# Substitutions in a nanobody against a death-on-curing family toxin

The target is a type II toxin-antitoxin system death-on-curing family toxin from Companilactobacillus, possibly a single domain of it.

Target sequence: MTKNIKYLSAKEIAIINLGIVGDRHRIKFPNKLEIVETIPKSDFFGKEMYDTIAKKAGILFIKLINLHCFDDGNKRTALISLDMFLDRNGFIINLSESELAEFAIRIAKTDERNLSYDEIYRYIEKNIIYKTFS

Starting nanobody: QVQLVESGGGLVQAGGSLRLSCAASGSISNIIMMGWYRQAPGKQRELVAVIISRTAKTYADSVEGRSTISSDNAKNTVYLQLSSLKPEDTAVYYCNAYVPSEEDPSDIEEYWGQGTQVTVSS

The site is mostly helical. Target Ile15, Ile16, Leu18, Gly19, Ile20, Ile80 and Met84 provide a nonpolar surface, while Lys11, Glu12, Asp83, Asp87 and Arg88 add charge. Numbering is sequential along each chain, with no antibody scheme.

All structures and binding effects described here are computed, not measured. Each step modifies the best design so far.

## Step 1: Ile52 to Phe

Problem: The starting nanobody has no reliable placement on the target, so the contacts of its CDR2 residue Ile52 are unknown. What does Phe do here?

Solution: The substitution is expected to help and is kept. Phe52 rests against target Ile16, Gly19, Ile20 and Ile80. Glycine has no side chain, which probably leaves room for a flat ring among the isoleucines.

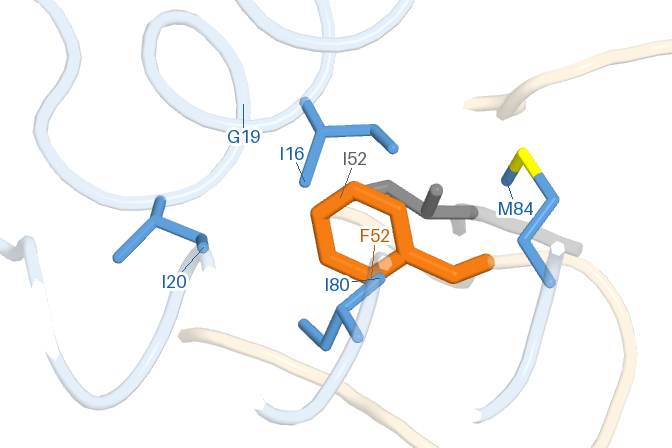
Ile52 to Phe, with the old side chain gray, the new one orange, and target Ile16, Gly19, Ile20, Ile80 and Met84 blue. The close-ups each come from a single predicted structure, whose polar contacts are dashed; the text follows the consensus of the predictions, so the two can differ.

## Step 2: Ser53 to His

Problem: Binder Ser53, in CDR2, only grazes target Asp83, Met84 and Asp87. How does His compare?

Solution: It ranks better and is carried forward. His53 makes fuller contact with all three, suggesting that its larger, polar ring fills space while suiting the acidic neighbors.

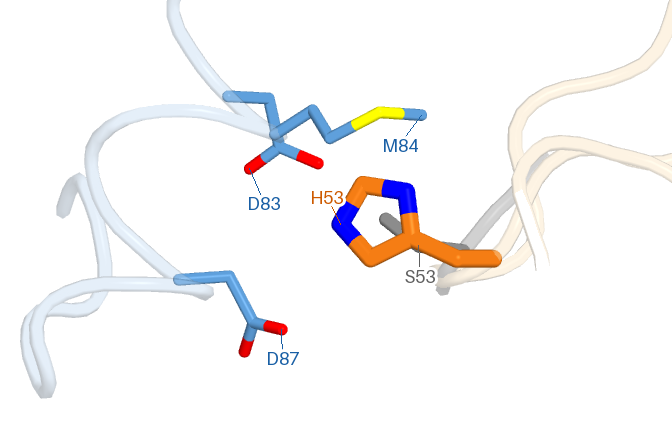
Ser53 to His, beside target Asp83, Met84 and Asp87.

## Step 3: Val50 to Phe

Problem: In CDR2, Val50 lies against target Gly19. What happens with Phe in its place?

Solution: The change is computed to be very unfavorable, so Val50 stays. The nanobody can no longer be placed reliably, perhaps because the ring is too bulky for such a close approach to the helix.

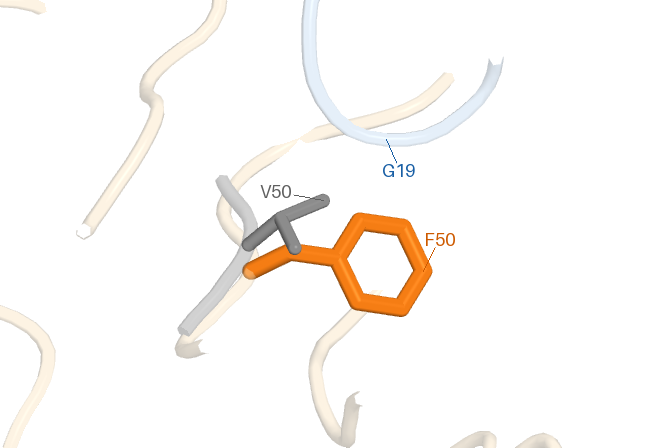
Val50 to Phe, with target Gly19.

## Step 4: Phe52 to Leu

Problem: Binder Phe52 contacts target Ile16, Gly19, Ile20 and Ile80. How does Leu, also nonpolar, fare?

Solution: Leu ranks worse, and Phe52 remains. Only the contact with target Gly19 survives, so the smaller side chain apparently cannot span the patch.

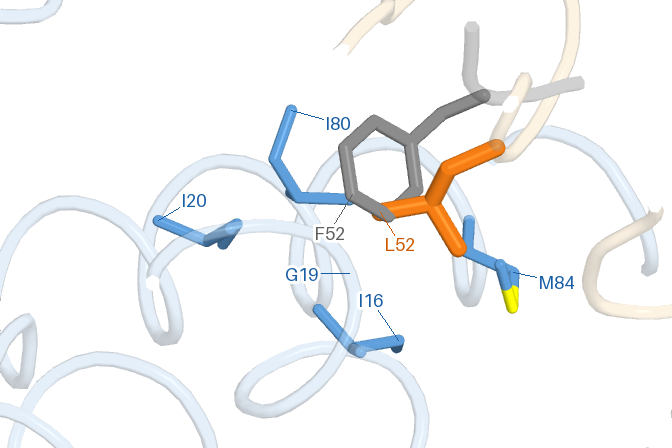
Phe52 to Leu, among target Ile16, Gly19, Ile20, Ile80 and Met84.

## Step 5: Phe52 to Tyr

Problem: Tyr adds a hydroxyl to the binder's Phe52 ring, which meets target Gly19 and three isoleucines. What is the effect?

Solution: This is expected to hurt greatly and is dropped. No dependable binding arrangement emerges. A plausible cause is that the hydroxyl would be crowded, or buried without a hydrogen-bond partner.

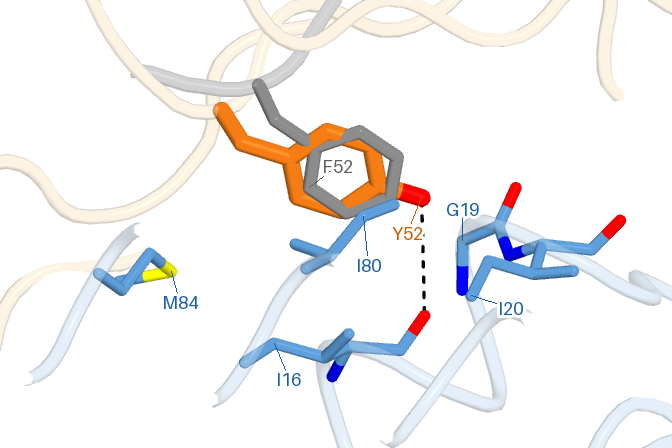
Phe52 to Tyr, with target Ile16, Gly19, Ile20, Ile80 and Met84.

## Step 6: Arg54 to Tyr and Ser106 to Gln

Problem: Arg54 in CDR2 forms salt bridges with target Asp83 and Asp87, while Ser106 in CDR3 brushes target Lys11. What if they become Tyr and Gln?

Solution: The pair ranks worse, and neither is kept. Tyr54 touches both aspartates without salt bridges, and binder His53 loses its contact with target Asp87. Gln106 only skims target Ser9, Lys11 and Glu37. The lost charge pairing is a likely cause, though the two substitutions are not separated.

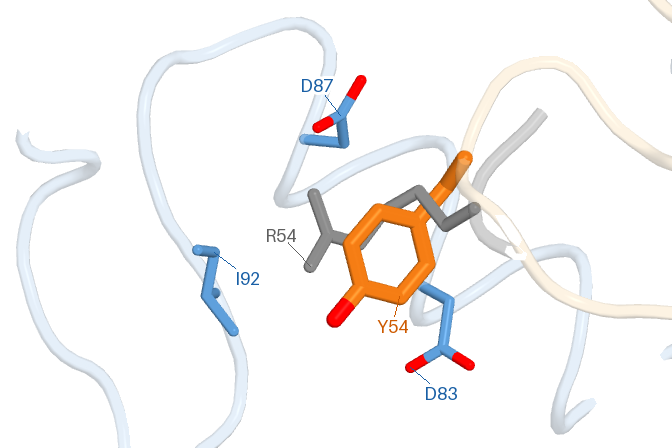
Arg54 to Tyr, near target Asp83, Asp87 and Ile92.

## Step 7: Ile32 to Lys

Problem: Ile32 in CDR1 sits against target Glu12, Ile15 and Met84. How does a positively charged Lys do?

Solution: The design ranks far worse, so Ile32 is retained. The modelled placement becomes uncertain. Burying a charge beside target Ile15 and Met84 may cost more than any attraction to Glu12 repays.

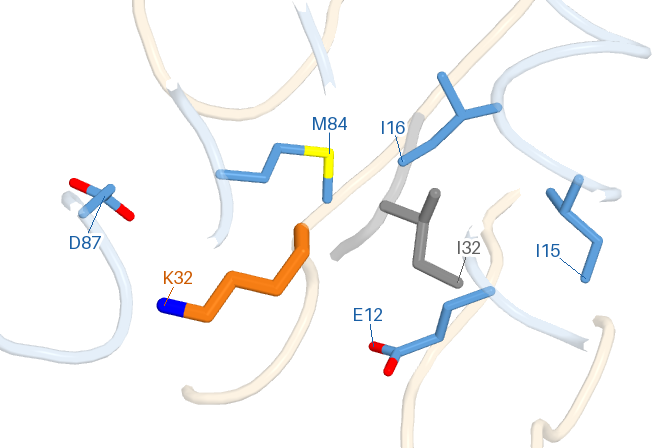
Ile32 to Lys, with target Glu12, Ile15, Ile16, Met84 and Asp87.

## Step 8: Val50 to Ile and Ala56 to Gly

Problem: Within CDR2, Val50 contacts target Gly19, and Ala56 just reaches target Ile80. What follows from enlarging the first to Ile and trimming the second to Gly?

Solution: Together they are computed to be highly unfavorable, and both are discarded. There is no trustworthy complex to inspect. Crowding by Ile50 or added loop flexibility from Gly56 could each contribute.

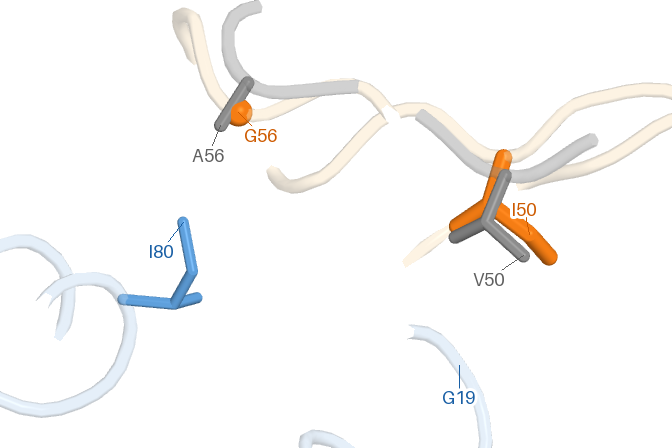
Val50 to Ile and Ala56 to Gly, with target Gly19 and Ile80.

## Step 9: His53 to Met

Problem: Binder His53 lies against target Asp83, Met84 and Asp87. What does a flexible, nonpolar Met change?

Solution: Met is expected to hurt, and His53 stays. Met53 keeps target Met84 and Asp87 but loses Asp83, which also loses its salt bridge to binder Arg54. The histidine may therefore help organize this polar region.

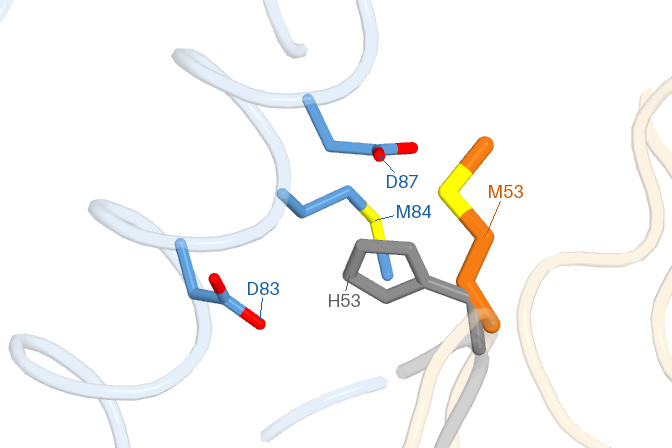
His53 to Met, beside target Asp83, Met84 and Asp87.

## Step 10: Arg54 to Ile

Problem: Binder Arg54 pairs with the charges of target Asp83 and Asp87. How does Ile compare?

Solution: It ranks worse, leaving Arg54 in place. Ile54 touches target Ile80 and both aspartates but cannot form salt bridges, and binder Ile32 loses contact with target Ile15. As in step 6, contact alone seems a poor replacement for complementary charge.

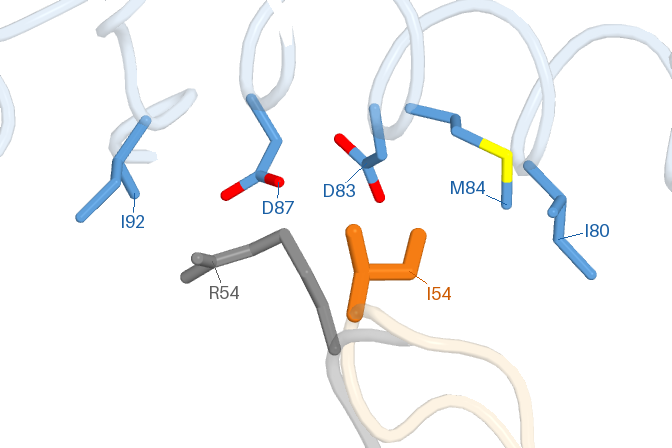
Arg54 to Ile, with target Ile80, Asp83, Met84, Asp87 and Ile92.

## Step 11: Val50 to Ile and Ile108 to Pro

Problem: Binder Val50 meets target Gly19, and Ile108 in CDR3 meets target Lys11, Glu12 and Ile15. What comes of Ile at 50 with Pro at 108?

Solution: The combination ranks far worse and is set aside. Both positions keep their partners, binder Ser106 gains a backbone hydrogen bond to target Ser9, and binder Asp107 gains contact with target Lys11. These contacts do not explain the result. Ile50 is suspect because it also appears in step 8, but neither step isolates it.

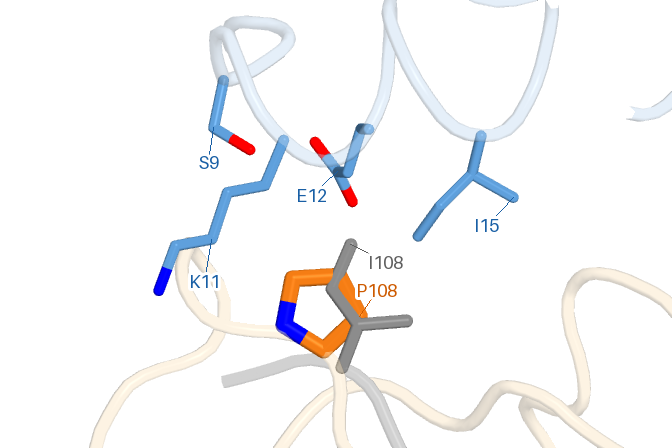
Ile108 to Pro, near target Ser9, Lys11, Glu12 and Ile15.

## Step 12: Met33 to Thr and Thr58 to Ser

Problem: Met33 in CDR1 contacts target Ile15 and Gly19. Thr58 in CDR2 hydrogen-bonds to the backbone of target Gly19 and leans on Ile20. How do the smaller Thr33 and Ser58 fare?

Solution: The pair is computed to be favorable, and both join the best design so far. Thr33 makes only light contact with target Ile15, while Ser58 hydrogen-bonds to the target backbone at both Gly19 and Ile20. The extra bond may outweigh the lost packing, but neither substitution can be credited alone.

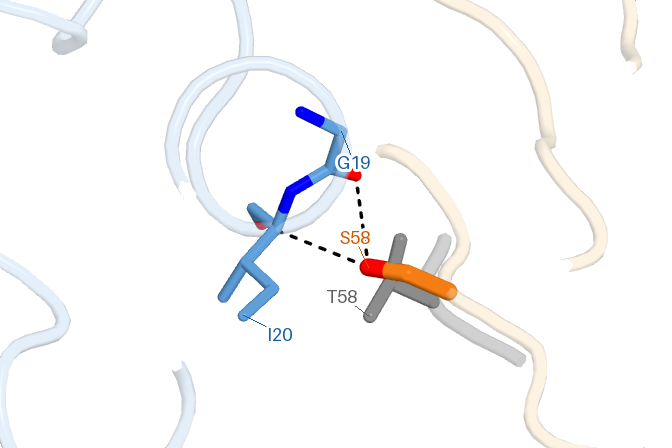
Thr58 to Ser, with target Gly19 and Ile20.

## Step 13: Ile108 to Val

Problem: Binder Ile108 rests on target Lys11, Glu12 and Ile15. What happens with Val, one carbon smaller?

Solution: Val is expected to help and is adopted. It keeps target Lys11 and Glu12 but gives up Ile15, and binder Asp107 gains a salt bridge with target Lys11. The shorter side chain may let CDR3 settle where those charges can pair.

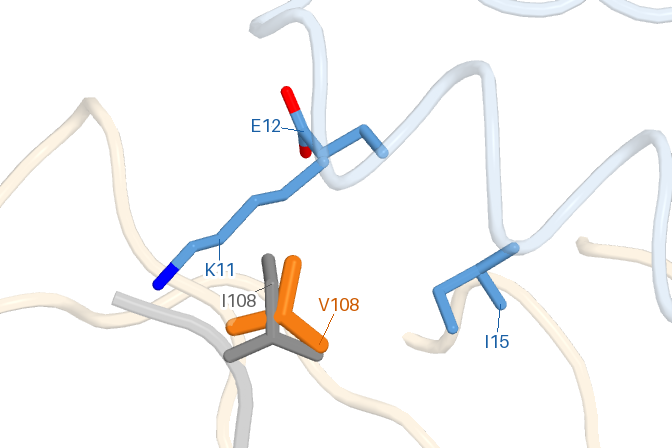
Ile108 to Val, beside target Lys11, Glu12 and Ile15.

## Step 14: Tyr98 to Asp

Problem: Tyr98 in CDR3 lies against target Ile15 and Leu18. What does a short, acidic Asp do there?

Solution: The computed effect is strongly unfavorable, so Tyr98 stays. Asp98 retains only target Ile15, although binder Arg54 now reaches target Ile92 and binder Val108 reaches target Ile15. Trading a broad ring for a charge against nonpolar residues probably outweighs those gains.

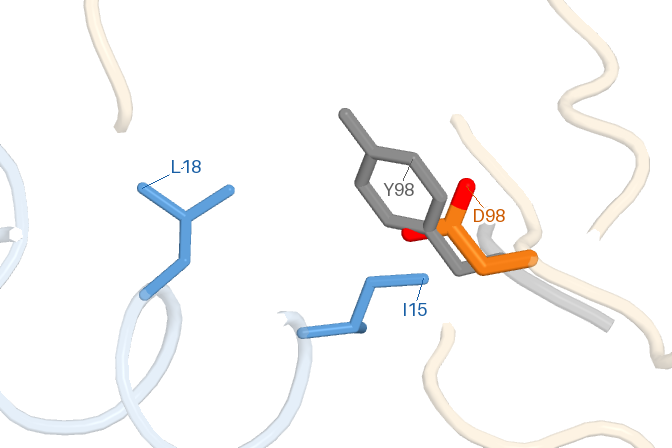
Tyr98 to Asp, with target Ile15 and Leu18.

## Step 15: Ile32 to Lys and Arg54 to Tyr

Problem: Binder Ile32 contacts target Glu12, Ile15 and Met84. Binder Arg54 now has a salt bridge to target Asp83 and touches Asp87. How do Lys32 and Tyr54 do together?

Solution: They rank far worse, and neither is adopted. The nanobody has no convincing placement, as with Lys32 alone in step 7. That substitution may be enough to explain the result, and the share due to Tyr54 is unknown.

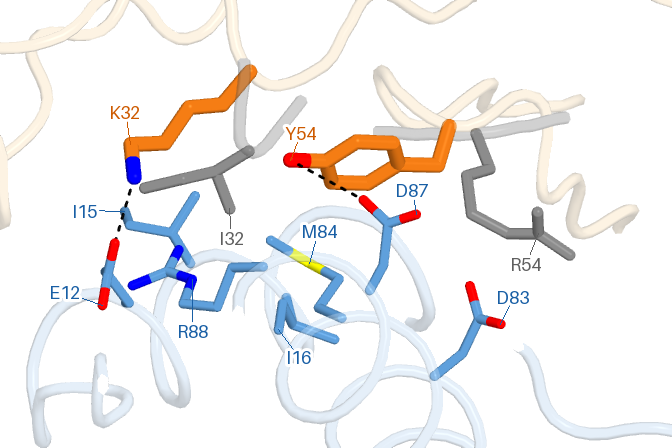
Ile32 to Lys and Arg54 to Tyr, with target residues including Glu12, Ile15, Asp83, Met84 and Asp87.

## The resulting design

The best design overall comes from step 13 and carries Met33 to Thr, Ile52 to Phe, Ser53 to His, Thr58 to Ser and Ile108 to Val. It ranks far better than the start, and its interface is predicted with confidence.

Final sequence: QVQLVESGGGLVQAGGSLRLSCAASGSISNIITMGWYRQAPGKQRELVAVIFHRTAKSYADSVEGRSTISSDNAKNTVYLQLSSLKPEDTAVYYCNAYVPSEEDPSDVEEYWGQGTQVTVSS

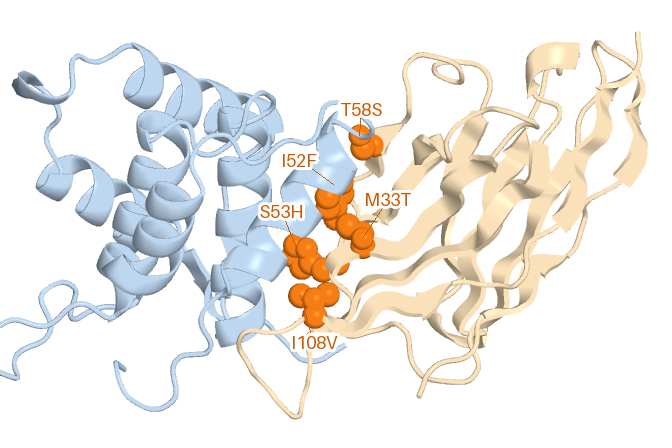
The final complex, with the target pale blue, the binder pale orange and the side chains that differ from the start as orange spheres.

## What this target wants from a binder

The predictions favor closely fitted nonpolar side chains on the target's helices. Binder Phe52 covers the patch around target Gly19, Ile32 spans target Ile15 and Met84, and Tyr98 covers target Ile15 and Leu18. A compact Val50 and the framework's Leu47 also meet target Gly19.

Around that core, they favor matched polar groups. Binder His53 offers target Asp83 a hydrogen bond, and Arg54 offers it a positive charge. Binder Ser58, favored together with Thr33, bonds to the target backbone, and the small Val108 accompanies a salt bridge from binder Asp107 to target Lys11.

On the binder, the predictions argue against Lys at 32, Asp at 98, Leu or Tyr at 52, Met at 53 and loss of the charge at 54. Enlarging Val50 also looks risky, most clearly with Phe.